The target is a Rap1a immunity protein domain-containing protein from Hyphomicrobiales.

Target sequence: MSGVPHANTIKKLAVAGALVLGINTAFASDNAGSPMTAGLVMEKMPLRERFSYVAGIVEGLAYARFRKDTAAKGGNDTSGMNCIYGWFYTDNTATMDTVEAAFRKYADRYPATLLAVLIKRKCGE

Starting minibinder sequence: MKTFASQLTKKELKAYKEMQKAAAPLVAELDKNNIVAGDLDPDDPRLVAFRKKRDEFYHALFFN

Structure prediction before any mutation:
Amino acid sequence: MSGVPHANTIKKLAVAGALVLGINTAFASDNAGSPMTAGLVMEKMPLRERFSYVAGIVEGLAYARFRKDTAAKGGNDTSGMNCIYGWFYTDNTATMDTVEAAFRKYADRYPATLLAVLIKRKCGE
Amino acid sequence: MKTFASQLTKKELKAYKEMQKAAAPLVAELDKNNIVAGDLDPDDPRLVAFRKKRDEFYHALFFN
């Protein structure tokens, strides 16, 4: 029984911790719950907000990868998380250029989906 | 030619590059030993340097 929606852990959702998301788990299209498409990020988010937005998703994906790898190994496995951090923080400006190019090209897709694909190409699953 | 870096101010770009430069030895050490930053001594100079530069970059982005 998993399928935890991301986007707001800790309690967010508040649920922020873990919850429901409940609703955040479904891609419901309304003003309060509408998912931000990659094209809208590029069109509507100022550059500085966009970097912070992308960084937040990448760090969440890195943490999720650490949790998944550790559970699968039955013990600490940090290699996926560290690869994702290396990809995002040590590859100069190339990583953000790659991200923004993908967001423009696949404008109707969700940012987390596209970021997960880029991370998979770089760091495996 | 609109790269991410070309859209930053001089101050932001300098801080961004300093953060990336500080990140490289940190990530290399974490990779080499298959550990996370929390496994390092809190005073590890690579960890301290990266956190400082990251905080400076975010400060430049959002607080000038």

All structures and binding outcomes described here come from computed models of the complex, not from measurements.

Assuming the binder acquires Q20L, the complex is predicted to be less stable. In the first helix, binder Gln20 rests against target Asn92 and hydrogen bonds to its backbone. Leucine cannot make that side-chain bond, which may explain why the mutant has no reliable placement on the target.

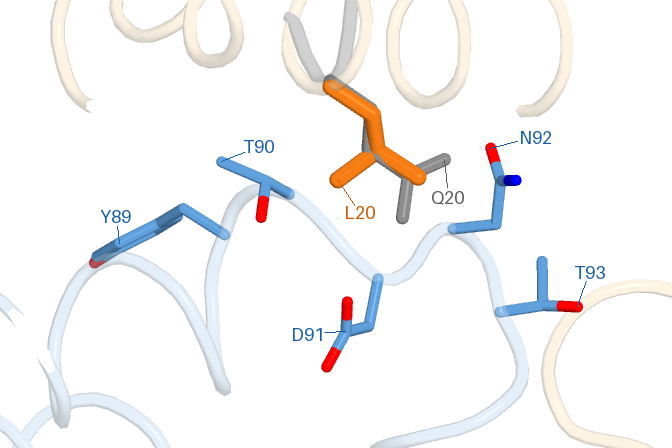
Q20L overlaid on the earlier pose, with the old side chain gray, the new one orange and target Tyr89 to Thr93 blue. The close-ups each come from a single predicted structure, whose polar contacts are dashed; the text goes by what most predictions agree on, which may be fewer bonds.

With A5N/Q20W/L61E in place, the modelled binder underperforms the parent sequence, still the starting design. The original binder residues Ala5, Gln20 and Leu61 contact target Thr93, Asn92 and Arg48, respectively. No dependable binding mode emerges for the mutant, and the loss cannot be assigned to one substitution.

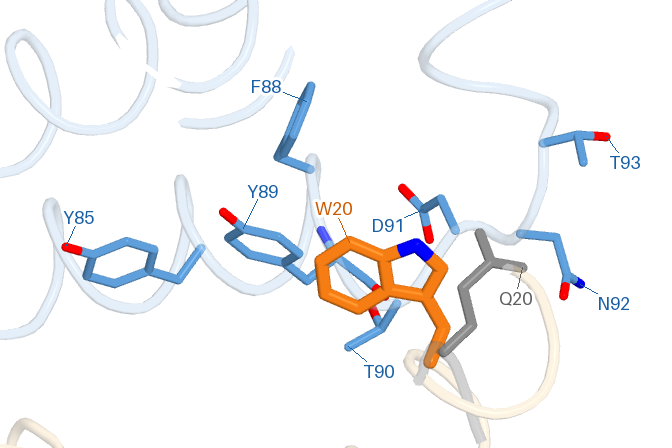
Q20W overlaid on the earlier pose, near target Tyr85, Phe88, Tyr89 and Asn92.

After Q20S, the predicted affinity is much higher. Where glutamine bonds only to the backbone of target Asn92, binder Ser20 bonds to the backbones of target Tyr89, Asp91 and Asn92 and also touches Thr90. The shorter polar side chain probably lets the helix settle closer to this target loop. Binder Lys2 and Phe4 also gain contacts, although binder Glu12 loses its salt bridge to target Arg48. This mutant becomes the parent sequence.

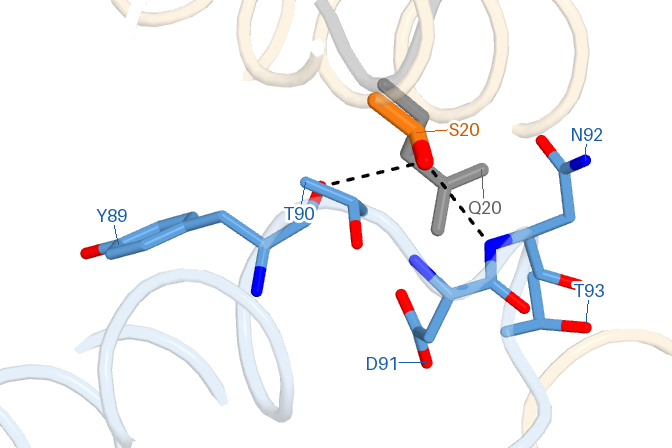
Q20S beside target Tyr89, Thr90, Asp91, Asn92 and Thr93.

If the binder acquires I35V/F50I/Y58H, the complex is expected to be far less stable. In the parent sequence, the binder's Ile35 backbone bonds to the target, while its second helix sets Phe50 against target Tyr89 and Tyr58 against target Phe51 and Ser52. The mutant cannot be placed with confidence, perhaps because the smaller side chains weaken this aromatic packing.

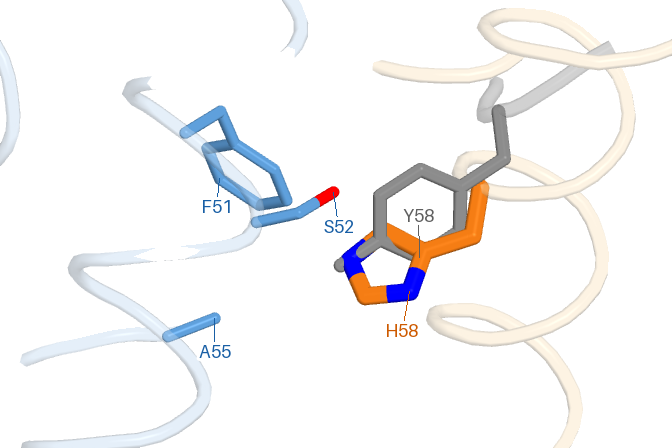
Y58H beside target Phe51, Ser52 and Ala55.

Carrying Y16L/D31N/F57I, the binder is predicted to fall far short of the parent sequence. Binder Tyr16 and Phe57 both meet target Phe51 before the change, and binder Asp31 lies against target Asn82. Removing both rings may undo the packing around Phe51, but the mutant's position is too uncertain to confirm this.

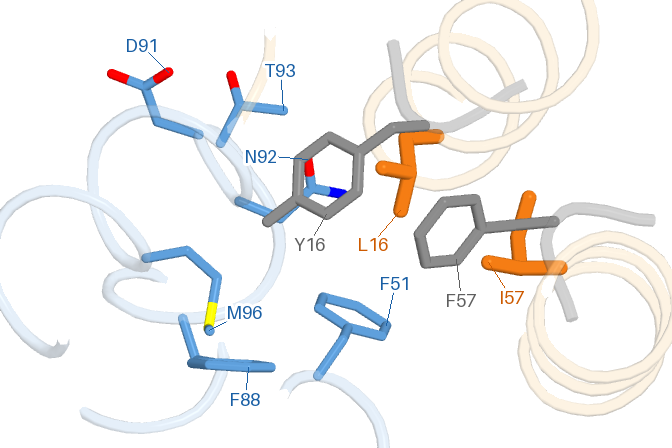
Y16L and F57I near target Phe51, Phe88, Asn92, Thr93 and Met96.

After F4D/L13F/Y16H, the computed affinity is much lower. Binder Phe4, in the N-terminal loop, normally covers a patch that includes target Leu47, Phe51 and Met96, bordered by Asp97 and Glu100. Aspartate would suit neither the nonpolar center nor the acidic edge. However, no clear complex is modelled, and the changes at well-packed binder Tyr16 and peripheral Leu13 may contribute.

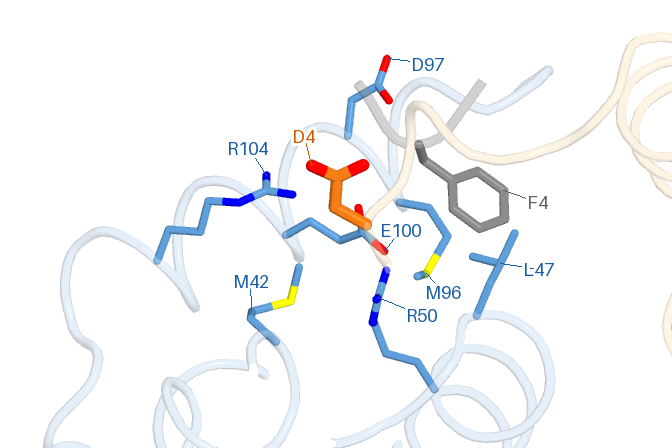
F4D overlaid on the earlier pose, near target Leu47, Met96, Asp97 and Glu100.

Assuming the binder acquires M1G/V27M/R54K, the modelled complex is more stable. Binder Met27, in the first helix, keeps valine's contacts with target Tyr85 and Gly86 and extends to Asn82 and Thr90. Binder Lys54, replacing an arginine with no lasting contact, forms a salt bridge with target Glu59 and a hydrogen bond with target Tyr89. Position 1 stays unengaged, so the gain probably arises at 27, 54 or both. All three substitutions are carried forward.

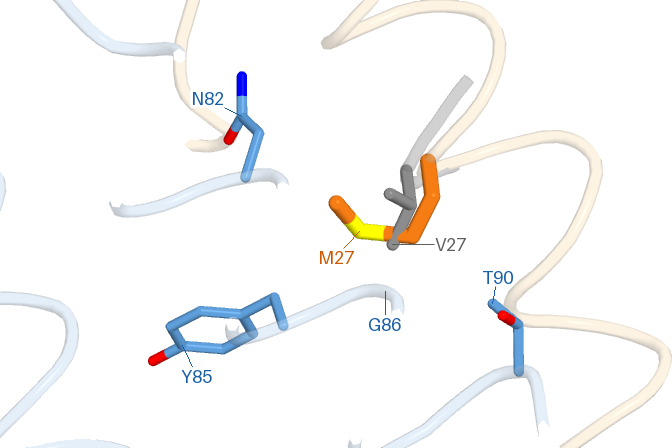
V27M beside target Asn82, Tyr85, Gly86 and Thr90.

With V36P in place, the binder is predicted to underperform the parent sequence by a wide margin. Proline retains this loop residue's contact with target Thr78 and adds Asn76, but binder Asn34 and Ile35 lose their backbone hydrogen bonds to target Thr78 and Asn82. Its rigid ring probably prevents the loop from adopting the shape those bonds need.

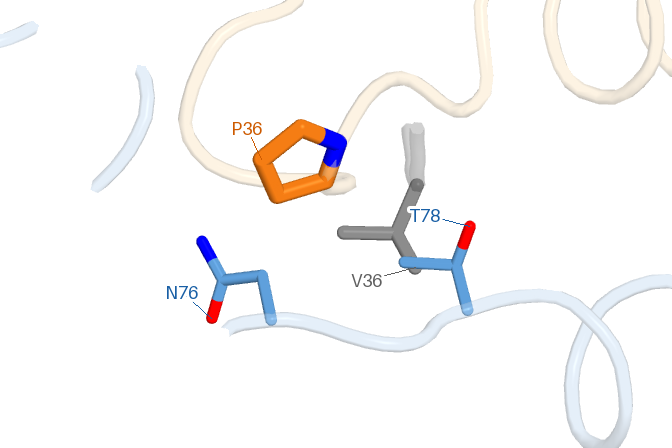
V36P near target Asn76 and Thr78, with the old binder overlaid on the new pose.

After I35V/F57V/Y58E, the predicted affinity drops sharply. Binder Val35 preserves the backbone bond to target Asn82, and binder Val57 and Glu58 still reach target Phe51, though the contact with Ser52 goes. Despite some gains elsewhere, binder Phe4 leaves target Phe51, and binder Gln7 loses its hydrogen bonds to target Arg50 and Glu100. Removing two neighboring rings may therefore unsettle the N-terminal loop too.

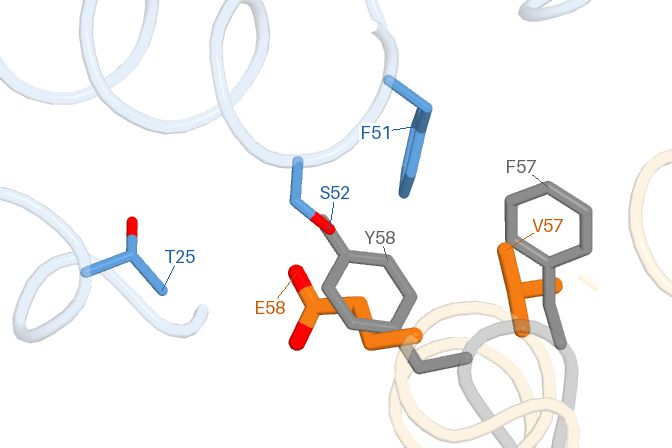
Y58E and F57V near target Thr25, Phe51 and Ser52, with the old binder overlaid on the new pose.

If the binder acquires F4N, the complex is expected to be much less stable. Binder Phe4 contacts target Leu47, Phe51, Thr93, Met96 and Glu100, whereas the asparagine mutant finds no convincing binding position. This single substitution suggests that a small polar side chain cannot replace the ring on this largely hydrophobic patch.

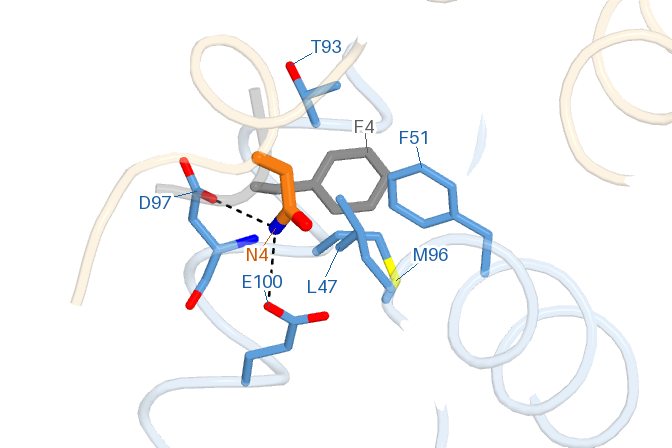
F4N among target Leu47, Phe51, Thr93, Met96, Asp97 and Glu100.

With L13P in place, the modelled binder fares far worse than the parent sequence. Binder Leu13 only grazes target Thr93, so lost contact hardly explains the mutant's uncertain placement. More likely, proline, which lacks a backbone amide hydrogen, disrupts the first helix.

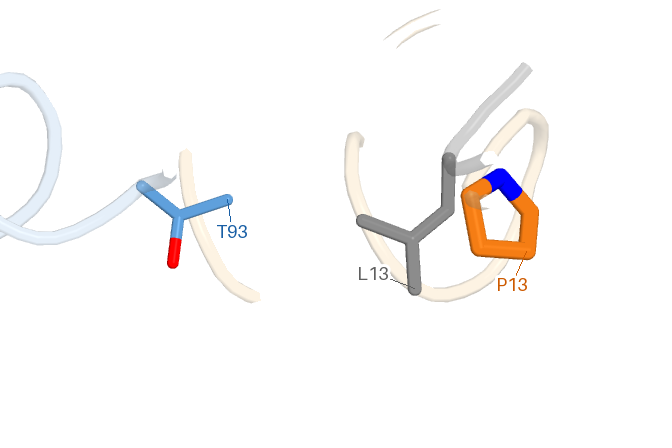
L13P overlaid on the earlier pose, near target Thr93.

After Y16F, the predicted affinity is about the same. Binder Phe16 maintains the packing against target Phe51, Asn92 and Thr93 while giving up tyrosine's hydrogen bond to the Asn92 backbone. The ring thus seems to matter more than the hydroxyl. The parent sequence keeps Tyr16.

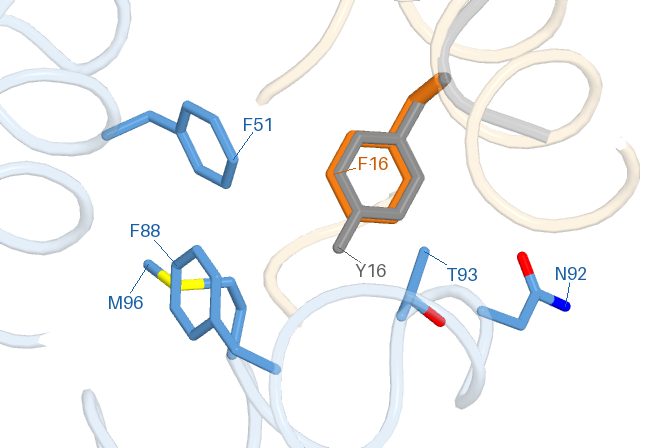
Y16F beside target Phe51, Phe88, Asn92, Thr93 and Met96.

Assuming the binder acquires S20E/L30M/Y58E, the computed complex is far less stable. Binder Ser20 bonds to the backbones of target Tyr89 and Asn92, a role for which glutamate, longer and charged, seems poorly suited. Binder Leu30, which brushes target Asn82, and binder Tyr58, against target Phe51 and Ser52, also change. With no trustworthy mutant structure, their effects remain unresolved.

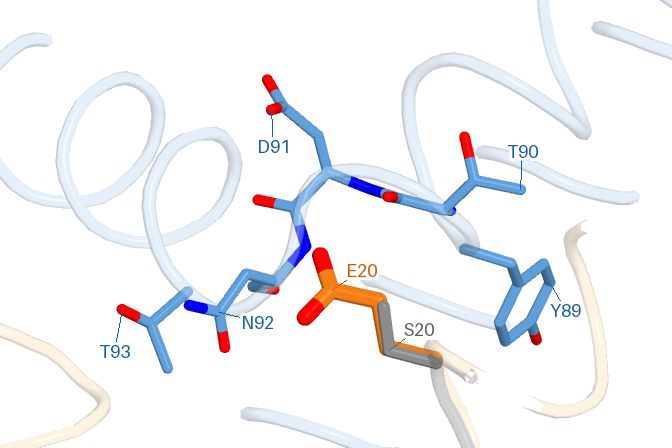
S20E overlaid on the earlier pose, beside target Tyr89 to Thr93.

With F4Y/N34G/Y58E in place, the binder is predicted to outbind the parent sequence. Binder Tyr4 keeps most of phenylalanine's contacts, trading packing against target Phe51 for Asp97, and binder Gly34 retains the backbone bond to target Thr78. Binder Glu58 only skims target Phe51 and Ser52, but binder Met19 now reaches Phe51 and binder Tyr16 reaches target Met96. The gain comes even though binder Lys54 loses its salt bridge and hydrogen bond. No substitution can be credited alone, and all three enter the parent sequence.

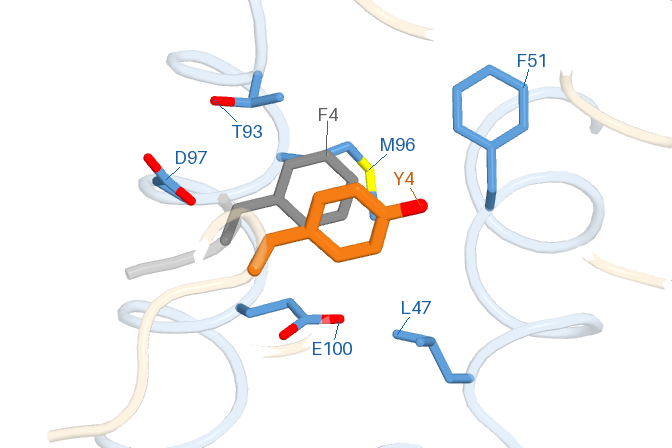
F4Y near target Leu47, Phe51, Met96 and Asp97, with the old binder overlaid on the new pose.

After Y4F/M27I/V36P, the expected affinity is much lower. The binder shifts on the target, and its Phe4 regains target Phe51, while its Ile27 lacks methionine's contacts with target Gly86 and Thr90. Binder Pro36 exchanges target Thr78 for Phe66, and binder Tyr16 loses target Asp91 and Met96. Proline is a likely contributor, given its earlier effect alone.

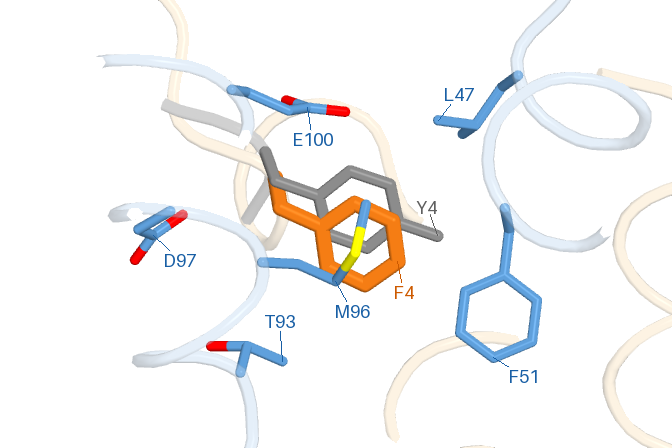
Y4F among target Leu47, Phe51, Thr93, Met96, Asp97 and Glu100.

If the binder acquires Y4H/V36A/F57Y, the complex is predicted to be far less stable. Histidine offers less hydrophobic surface than binder Tyr4 to target Leu47 and Met96, alanine shortens binder Val36 beside target Thr78 and Met81, and binder Tyr57 adds a hydroxyl near target Phe51. Any of these could matter, as the mutant's binding mode is unresolved.

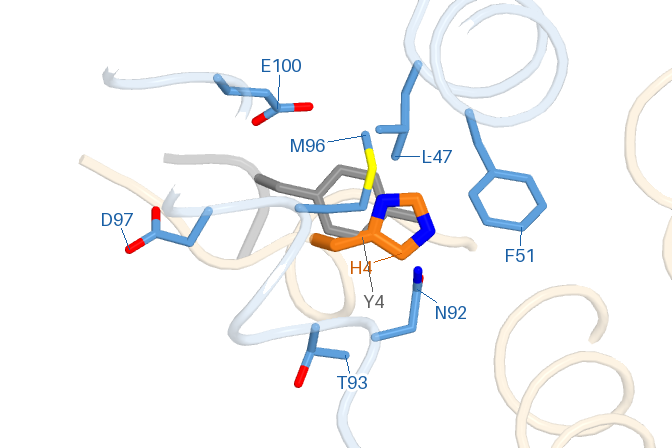
Y4H near target Leu47, Phe51, Met96, Asp97 and Glu100.

Carrying K2Y/Q7K/G38Q, the modelled binder falls well below the parent sequence. Binder Gln7 hydrogen bonds to both target Arg50 and Glu100; lysine pairs with Glu100 but brings positive charge close to target Arg50 and Arg104, where repulsion may outweigh the salt bridge. Binder Tyr2 touches Arg104 without the former backbone bond, and binder position 38 loses a marginal contact with target Asn8.

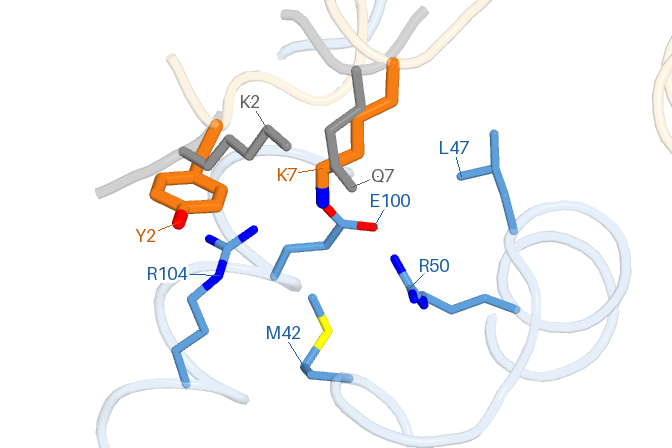
Q7K and K2Y near target Leu47, Arg50, Glu100 and Arg104.

After L30H/D31Q/E58H, the computed affinity is far lower. Binder Leu30 and Asp31 only brush target Asn82, and binder Glu58 makes similarly light contact with target Phe51 and Ser52. The mutant nevertheless has no reliable placement, a result these contacts do not explain.

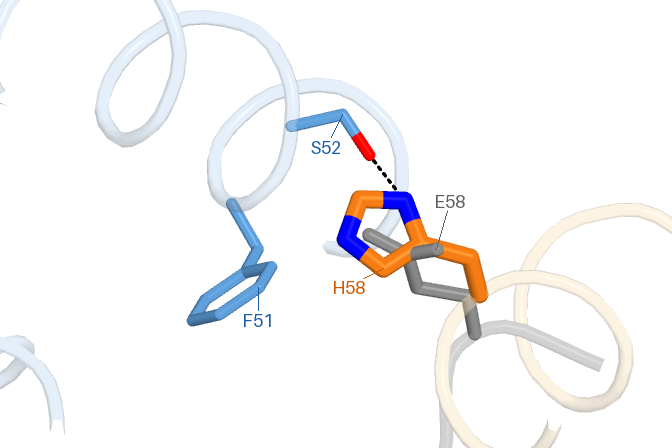
E58H beside target Phe51 and Ser52.

The best design overall carries M1G/F4Y/Q20S/V27M/N34G/R54K/Y58E. Its interface is modelled with confidence, and it is predicted to bind far better than the starting design.

Final sequence: GKTYASQLTKKELKAYKEMSKAAAPLMAELDKNGIVAGDLDPDDPRLVAFRKKKDEFEHALFFN

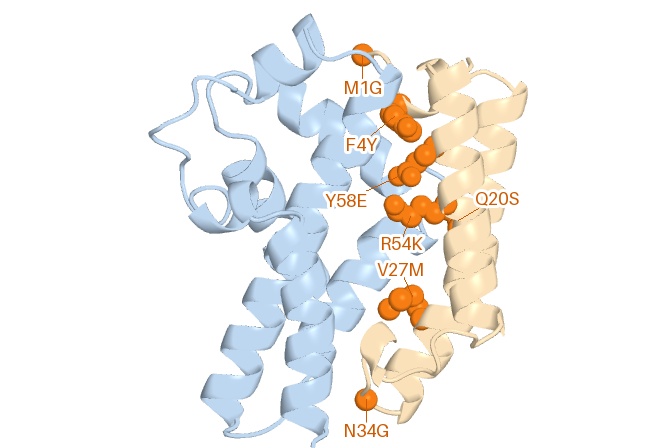
The final complex, with the target pale blue, the binder pale orange and side chains that differ from the start as orange spheres.

For this target, the predictions favor a small, neutral hydrogen bond donor at binder position 20, where serine meets the target backbone around Asn92. They also favor phenylalanine or tyrosine at binder position 4, over target Leu47 and Met96, and at position 16, against target Phe51 and Thr93. Support from combined substitutions is less direct, but points to a long, flexible methionine at 27 beside target Tyr85, a neutral glutamine at 7 between target Arg50 and Glu100, and phenylalanines at 50 and 57 against target Tyr89 and Phe51. Binder residues 34 and 35 contribute through backbone hydrogen bonds to target Thr78 and Asn82, while position 58 can do without its ring in at least one combination.

The predictions disfavor proline at binder positions 13 and 36, smaller polar residues at 4 and leucine at 20. Less certainly, they also argue against bulky or acidic residues at 20 and positive charge at 7.